Our target is a xylanase/chitin deacetylase from Lactobacillaceae, an enzyme of the family that strips acetyl groups from chitin; the chain shown may be one domain of it. The binder is a 77-residue helical minibinder. All the structures and all the verdicts on binding below come out of computation; nobody has measured them at the bench.

Target sequence: MAATQSGTNHIASANAYAYPASTVHVAMTGAKTSINHKVVFLTFDDGVNTSMSPRVLATLKQYGVHATFFIVGNTINSTTAPVLKQEYESGHGIAIHSFTHPYNFNAPGNSGGAIREYYQTLSAMRNVLGPKFDSKVWRYPGGHMSWRGLAASDANLSAEGITWMDWNAAVGDALGASGPKTAAAMLQYHAKTLVSFPQSNVEVVLIHDSVGKELSLQILPQIIDYYKQHGYQFGILS

Starting design: MNTELTKEEIEEIKRIAKDYPEIQDDLVDFFQTLLKNGVTPFGVFIFAEEFLEKRGIDDKELVDNLVEEFEKVLEAR

Modelled complex:
């Protein structure tokens, strides 16, 4: 009998490779945790859509790995709902990347903005995935590291058991004019990020599946092969 | 801390973006918001890149000059 698992961001079979985001948050800094082996978390920001998200899913399936999708809530609609459902049913982690992707959660007087947008997105997700769906994993637009003044916003999220999650590796696919322009340059960028952050047995990799991320899709097999070749297990953030 | 761009800082941002007069006012408003709310040096870079990319502008020298100017703005505080 397959176990029914309510109150999580993933299907029950994904328990085998799901890790508490609160533990990963600590481990990715290089601090000791209960995670005592090499684990990589591929994370995809700014979905869901009908062009790139399904193609990312196909590559992940082909290589037999799972990832975490940080969804901007207002991308969820009747057209994209089947793709979000496919992400969930394929054993990936579903996480929250605000509702409108604003850059004002640190603004004076807006310490409640992040929790408000968290619940807007959670509601949209529950309309697609069912009332028992829950996610306690958040990523600030631009990343927490881009902002000053988030302490009050962080406290509101923490009071609800929500973990914000940055990254300690990246492919550089959202750097505009300064970003890598070729597959080779993007792989070199990723390699540089592995030494730019404190050493850890836990890697959280920033990638995007927003429309037009063709280079990210092109290099994804090589990113997956890199981590397999270096002894990493693949996890999802829960 | 002074969270308002000075007249001199506004004029320098516009001078740096002289080849893109259509975005100058929006760019000043954008940097004013970043200064008011608080941003790290990493954030300045990321958000300047995103601002320009969303407007179809692929100009690394412009990005570099804007980031350098705004770092001076932050240091002056």
């Amino acid at each position: 009998m397959a176990a029914t698992q309510s109150g999580t961001n993933h299907i029950a079979s994904a328990n085998a490779y799901a890790y508490p985001a609160s533990t990963v948050h600590v481990a990715m800094t290089g601090a000791k945790t209960s995670i005592n082996h090499k684990v990589v978390f591929l994370t995809f920001d700014d979905g869901v859509n009908t062009s790139m998200s399904p193609r990312v899913l196909a590559t992940l399936k082909q290589y037999g790995v799972h990832a975490t999708f940080f969804i901007v809530g207002n991308t969820i609609n009747s057209t994209t709902a089947p793709v979000l459902k496919q992400e969930y049913e394929s054993g990936h982690g579903i996480a929250i990347h605000s509702f409108t992707h604003p850059y004002n959660f640190n603004a004076p007087g807006n310490s409640g903005g992040a929790i408000r947008e968290y619940y807007q997105t959670l509601s949209a997700m529950r309309n697609v995935l069912g009332p028992k769906f829950d996610s306690k994993v958040w990523r600030y637009p631009g990343g927490h590291m881009s902002w000053r003044g988030l302490a009050a916003s962080d406290a509101n999220l923490s009071a609800e058991g929500i973990t914000w999650m940055d990254w300690n590796a990246a492919v550089g696919d959202a750097l505009g004019a300064s970003g890598p322009k070729t597959a080779a340059a993007m792989l070199q960028y990723h390699a540089k990020t592995l030494v730019s952050f404190p050493q850890s047995n836990v890697e959280v990799v920033l990638i995007h599946d927003s429309v037009g991320k063709e280079l990210s899709l092109q290099i994804l097999p090589q990113i997956i092969d890199y981590y397999k070749q270096h002894g990493y297990q693949f996890g999802i953030l829960s | 801390m002074n969270t308002e761009l000075t007249k001199e800082e506004i004029e320098e941002i516009k001078r740096i973006a002289k080849d893109y007069p259509e975005i100058q006012d929006d760019l000043v408003d954008f940097f004013q918001t970043l200064l008011k709310n608080g941003v790290t040096p990493f954030g300045v870079f990321i958000f300047a890149e995103e601002f320009l990319e969303k407007r179809g502008i692929d100009d690394k020298e412009l990005v570099d000059n804007l980031v350098e100017e705004f770092e001076k703005v932050l240091e002056a505080r």

The starting design meets the target mostly through its second and third helices and the loop between them. At the end of helix 2, the backbone of N37 hydrogen-bonds to target N106 and the residue rests against target A107. In the loop, T40 hydrogen-bonds through its side chain to the backbone of target M145 and S146, and lies against S146, W147 and R148. Along helix 3, F42, F45 and F47 supply aromatic surface, E49 hydrogen-bonds around target A177 and S178, and E50 hydrogen-bonds to target Y103. Farther on, D58 sits against target A177.

Each variant is built on the best design so far, the incumbent. Try to predict each outcome before reading on.

## Variant 1: N37F + E53N

Two swaps come together. N37, at the end of helix 2, gives its backbone hydrogen bond to target N106 and touches A107. E53, on helix 3, makes only marginal contact with target G176.

After N37F + E53N, the predicted affinity for the target is higher, and the variant becomes the incumbent. F37 keeps the same contacts as N37, while N53 now rests against G176. E49 also gains a side-chain hydrogen bond to the backbone of G176, though it loses its packing on L175. The smaller, uncharged N53 may suit this spot, but the pair doesn't show which swap matters.

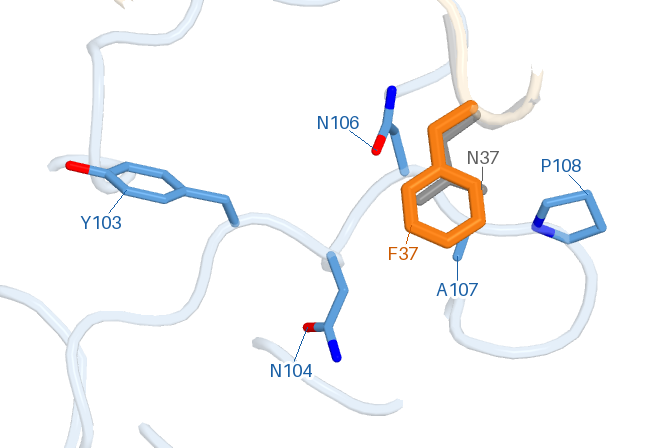
Close-up of N37F, with the old side chain in gray, the new one in orange and target residues Y103, N104, N106, A107 and P108 in blue. In every panel, a dashed line is a polar contact in that particular model; some don't hold up in repeat predictions, and the text doesn't count them.

## Variant 2: F37N

This swap restores asparagine at 37 and leaves N53 in place. F37 touches target A107, and its backbone hydrogen-bonds to N106.

The F37N variant, set against the incumbent, is predicted to be an equivalent binder of the target. The incumbent stays, F37 included. N37 makes the same contacts as F37, so the previous gain doesn't seem to depend on the phenylalanine. That leaves E53N as the likelier contributor, though it is not tested alone.

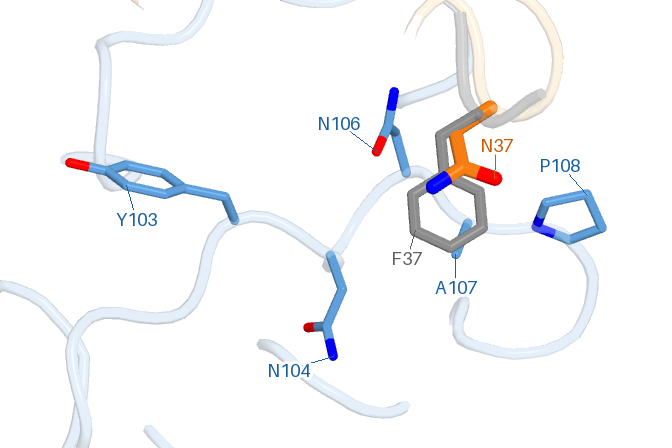
Close-up of F37N, with target residues Y103, N104, N106, A107 and P108.

## Variant 3: F37V + F45H + I46M + E50Q

Four swaps now. F37 has the contacts just described. On helix 3, F45 packs against target L175 and S178, I46 lies at the margin near S146 and L175, and E50 both hydrogen-bonds to and packs on Y103.

The four-swap form of the binder is predicted to grip the target far less tightly, so the incumbent stays. The modelled complex has no reliable placement, which leaves no new contacts to read. Losing aromatic surface at 45 could contribute, but four simultaneous changes can't be untangled here.

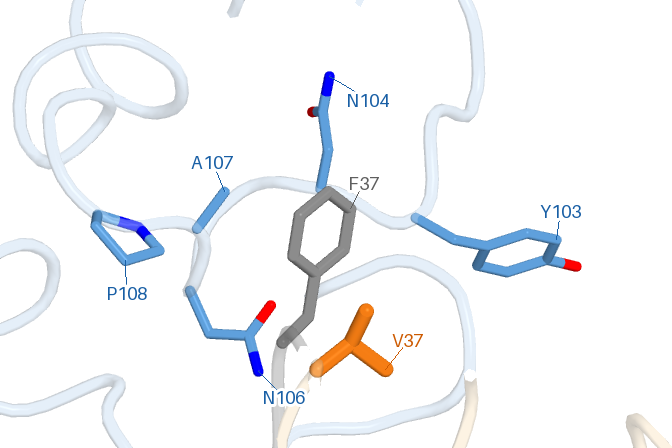
Close-up of F37V, with target residues Y103, N104, N106, A107 and P108.

## Variant 4: E49M

E49 sits on helix 3 facing a target loop. Its side chain hydrogen-bonds to the backbone of G176, A177 and S178 and to S178 itself, and it packs on G176 and S178.

In terms of binding the target, E49M presumably makes the binder far inferior to the incumbent, which is retained. The model no longer places the complex with any certainty. This is a single swap, so the loss belongs to position 49: methionine is similar in length but can't replace glutamate's hydrogen bonds, the probable reason for the drop.

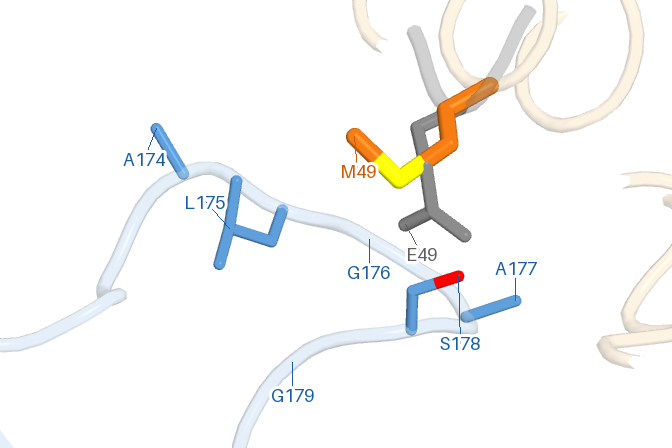
Close-up of E49M, with target residues A174, L175, G176, A177, S178 and G179.

## Variant 5: F37M

Back to the end of helix 2. F37 still packs on target A107, with its backbone hydrogen-bonded to N106.

Given F37M, the model would expect binding that is more or less unaltered, and the incumbent stays. M37 keeps the backbone hydrogen bond but shifts its packing to target W147. Elsewhere, F47 loses contact with G142 and E50 loses its packing on Y103. Methionine is another neutral, hydrophobic side chain, which may be why the site accepts it.

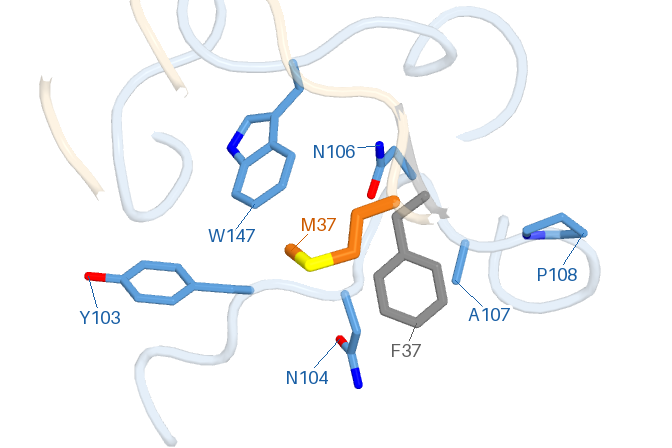
Close-up of F37M, with target residues Y103, N104, N106, A107, P108 and W147.

## Variant 6: D58T

D58 lies in the loop after helix 3. In the incumbent it touches target A177 and forms a salt bridge with target K181.

After D58T, the binder is predicted to bind more loosely, and the incumbent stays. T58 only grazes A177, and the salt bridge is gone. A backbone hydrogen bond between the binder's G38 and target R148 disappears too. The simplest inference is that threonine, having no charge, can't answer the lysine.

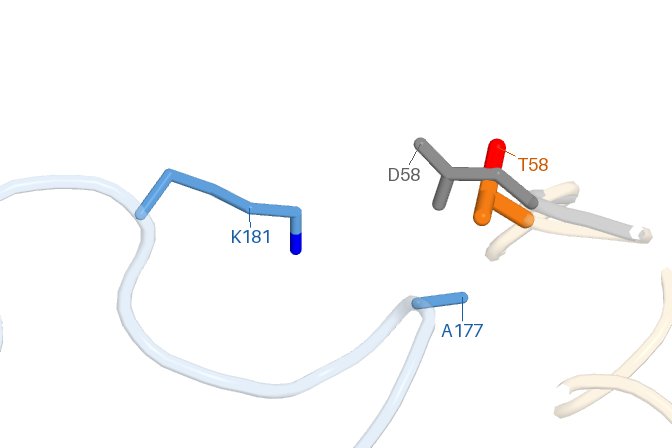
Close-up of D58T, with target residues A177 and K181.

## Variant 7: F37I + T40D + F47I

Three swaps span helix 2, the loop and helix 3. F37 is as before. T40 has its side-chain hydrogen bonds to the backbone of target M145 and S146, a backbone-to-backbone bond with S146, and packing on S146, W147 and R148. F47 packs on target Y103, G142, S146 and W147.

After F37I + T40D + F47I, the predicted affinity for the target is far lower; the incumbent holds. No dependable pose emerges. Isoleucine at 47 lacks the aromatic ring that lies among those target residues, and aspartate at 40 adds a charge, but neither effect is isolated.

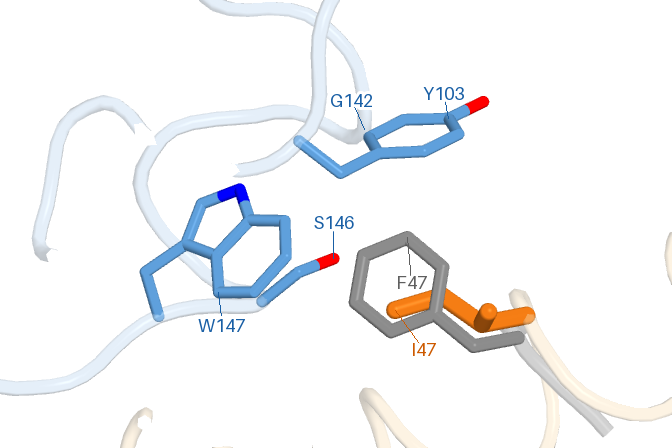
Close-up of F47I, the variant laid onto the earlier design's pose, with target residues Y103, G142, S146 and W147.

## Variant 8: F37E

One swap, again at 37, where phenylalanine packs on target A107 and its backbone bonds to N106.

The F37E variant, set against the incumbent, is predicted to be a much weaker binder of the target. The incumbent stays. E37 keeps the backbone hydrogen bond to N106 but loses the packing on A107. A negative charge is probably a poor fit beside that small nonpolar residue, whereas the neutral side chains tried alone here are tolerated.

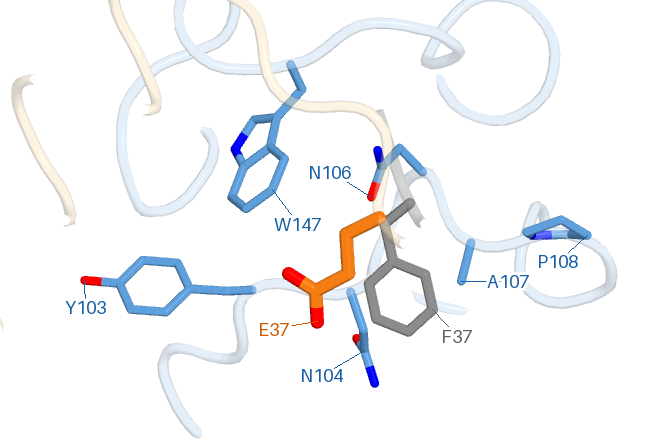
Close-up of F37E, with target residues Y103, N104, N106, A107, P108 and W147.

## Variant 9: T40W + I46Y + D58F + K60N

T40 has its hydrogen bonds and packing around target M145 to R148. I46 is marginal, D58 has its salt bridge with K181, and K60, on helix 4, makes slight contact with target A177 and S178.

The T40W + I46Y + D58F + K60N form is predicted to grip the target far less tightly, and the incumbent stays. The computed pose can't be trusted. Tryptophan is much bulkier than threonine and may not fit at 40, yet D58F also removes a charge, so the blame remains shared.

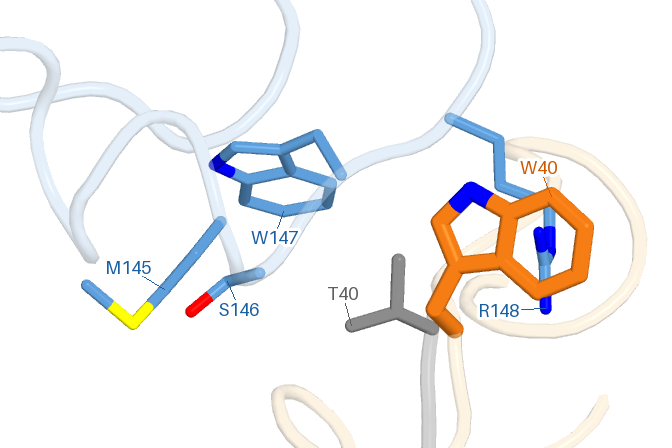
Close-up of T40W, the variant laid onto the earlier design's pose, with target residues M145, S146, W147 and R148.

## Variant 10: E50F + K60S

E50 hydrogen-bonds to target Y103 and packs on it. K60 sits lightly near A177 and S178.

In terms of binding the target, E50F + K60S presumably makes the binder far inferior to the incumbent, which carries on. Once more the model commits to no clear pose. Phenylalanine can't make glutamate's side-chain hydrogen bond to Y103, a plausible cause, though K60S may contribute.

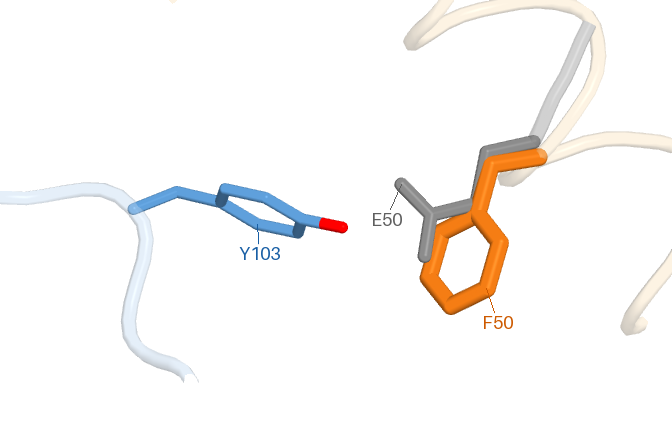
Close-up of E50F, the variant laid onto the earlier design's pose, with target residue Y103.

## Variant 11: T40E

Now position 40 changes by itself. T40 makes the same loop contacts with target M145, S146, W147 and R148.

Given T40E, the model would expect binding that is greatly diminished, so the incumbent stays. The complex isn't placed reliably. Glutamate is both larger than threonine and charged, and either property could upset this close contact. The single swap shows that position 40 itself is sensitive.

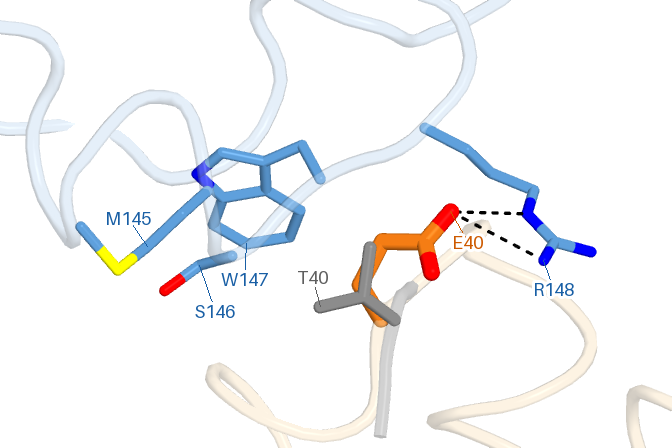
Close-up of T40E, with target residues M145, S146, W147 and R148.

## Variant 12: E49S + E50L

Two neighbours change on helix 3. E49 hydrogen-bonds to the backbone of target G176, A177 and S178 and to S178 itself; E50 holds Y103.

After E49S + E50L, the binder is predicted to bind much more loosely, and the incumbent stays. S49 still hydrogen-bonds to S178 and to the backbone of L175, but L50 only skims A174 and G176, leaving Y103 without its hydrogen bond. G38's bond to N106 and some F47 packing go as well. Leucine's lack of polarity may explain part of this; the two swaps aren't separated.

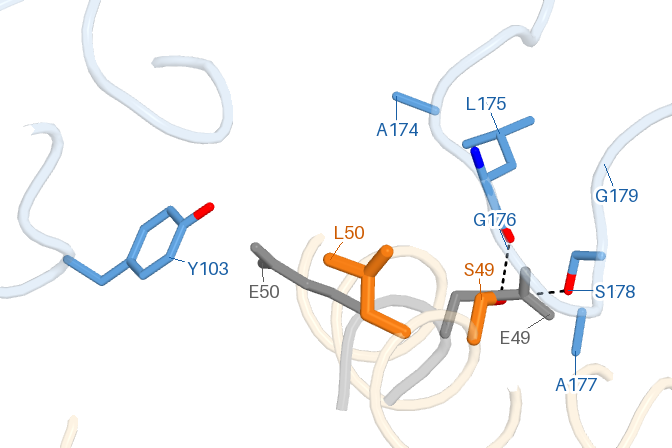
Close-up of E49S and E50L, with target residues Y103, A174, L175, G176, A177, S178 and G179.

## Variant 13: E49N

Position 49 again, alone. The glutamate has the same hydrogen bonds and packing around G176 to S178.

After E49N, the predicted affinity for the target is higher, and N49 is carried forward. Its side chain hydrogen-bonds to S178 and to the backbone of S178, and it packs on L175. That is fewer hydrogen bonds than glutamate makes, so the contacts alone don't explain the gain. Asparagine does remain polar while shedding the charge, which may help.

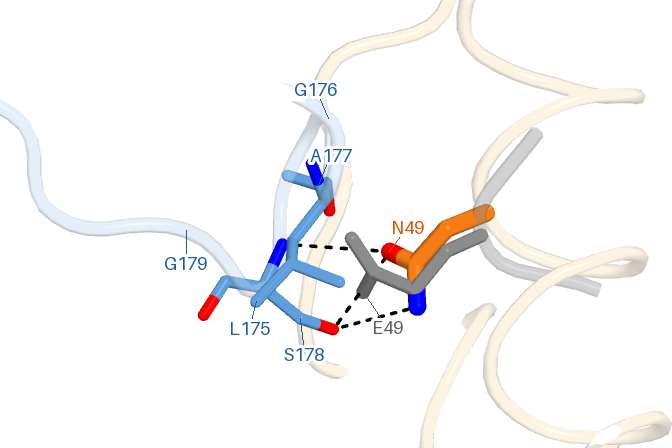
Close-up of E49N, with target residues L175, G176, A177, S178 and G179.

## Variant 14: F37H + P41L + I46L

F37 now packs on target N104, A107 and P108, with its backbone bond to N106 intact. P41, at the start of helix 3, makes slight contact with R148, and I46 is near S146 and L175.

The F37H + P41L + I46L variant, set against the incumbent, is predicted to be a stronger binder of the target. It takes over as incumbent. H37 keeps the backbone bond and packs on A107 and P108; L46 packs on G142; L41 has no lasting contact with the target. K60 also gains contact with S178. The new packing from L46 may help, but the three swaps share the credit.

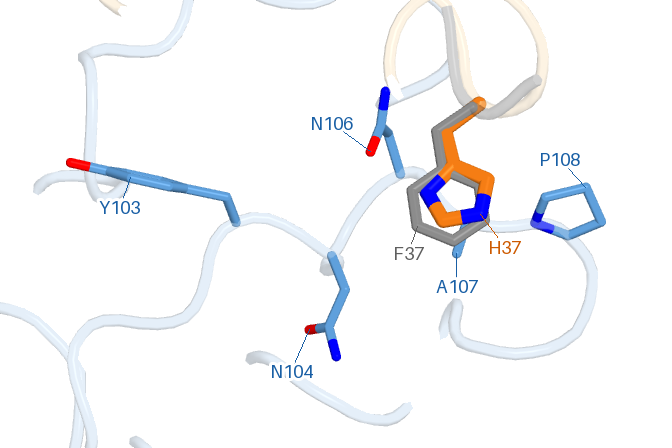
Close-up of F37H, with target residues Y103, N104, N106, A107 and P108.

## Variant 15: H37N + G38Q + F42Y + N53E

Two of these swaps restore starting residues. H37 touches A107 and P108 and bonds to N106 through its backbone. G38 makes backbone hydrogen bonds to N106 and R148. F42 packs on M145, S146 and W167, and N53 on G176.

The H37N + G38Q + F42Y + N53E form is predicted to grip the target more tightly, and becomes the incumbent. N37's side chain now hydrogen-bonds to the backbone of F105, N106 and A107, and Q38's to the backbone of N106. Y42 keeps only M145, while E53 still packs on G176. The added polar side-chain bonds are a likely reason, though no swap is isolated.

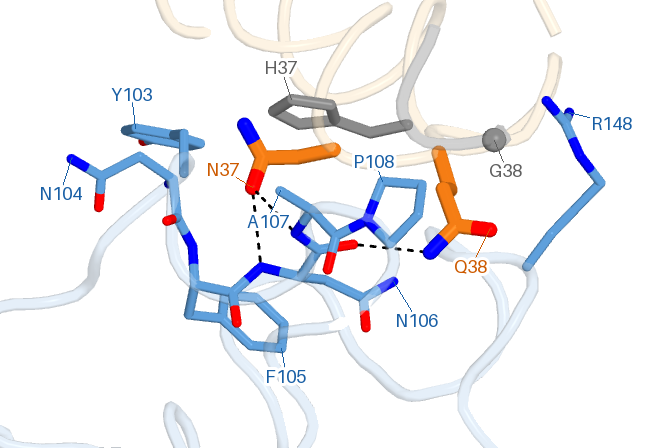
Close-up of H37N and G38Q, with target residues Y103, N104, F105, N106, A107, P108 and R148.

## The final design

This last variant is the overall best, predicted to bind far better than the starting design.

Final design: MNTELTKEEIEEIKRIAKDYPEIQDDLVDFFQTLLKNQVTLYGVFLFANEFLEKRGIDDKELVDNLVEEFEKVLEAR

It differs from the start by G38Q, P41L, F42Y, I46L and E49N; positions 37 and 53 have returned to their original residues.

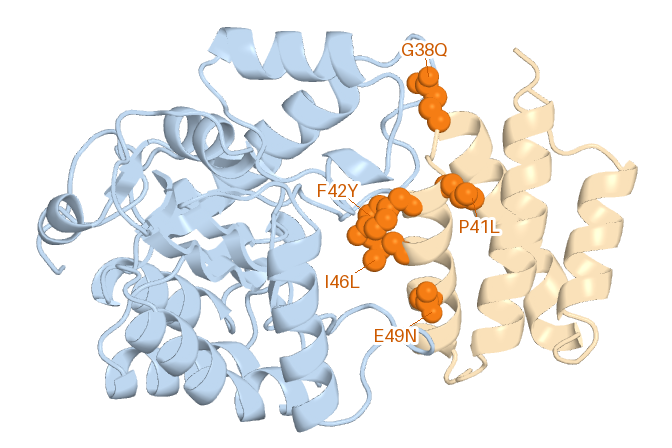
The whole final complex, with the target in pale blue, the binder in pale orange and the side chains that differ from the start as orange spheres.

## What this target wants from a binder

The predictions favor a polar, closely fitted contact with the target's 103–108 loop. At 37, asparagine, phenylalanine and methionine are near equals in the earlier background, while glutamate is predicted to be clearly harmful. Asparagine gains its extra hydrogen bonds only in the last variant, alongside Q38, so the two are best treated as a set.

At 40, the predictions favor keeping the small, polar threonine against target M145 to R148; glutamate alone is very costly, and aspartate and tryptophan appear only in failing combinations. At 49, they favor a side chain that hydrogen-bonds near S178: asparagine beats glutamate, and methionine fails. Serine fails only together with E50L, so it remains unresolved.

They also favor keeping an acid at 58 to pair with target K181. Glutamate at 50, bonded to Y103, and the phenylalanines at 45 and 47 look worth keeping too, but their replacements are tested only in company. Leucine at 46 and tyrosine at 42 arrive in successful groups, so their own value is unproven; at 53, both glutamate and asparagine are workable. Above all, the predictions favor avoiding a negative charge at 37 or 40, and not giving up hydrogen bonding at 49.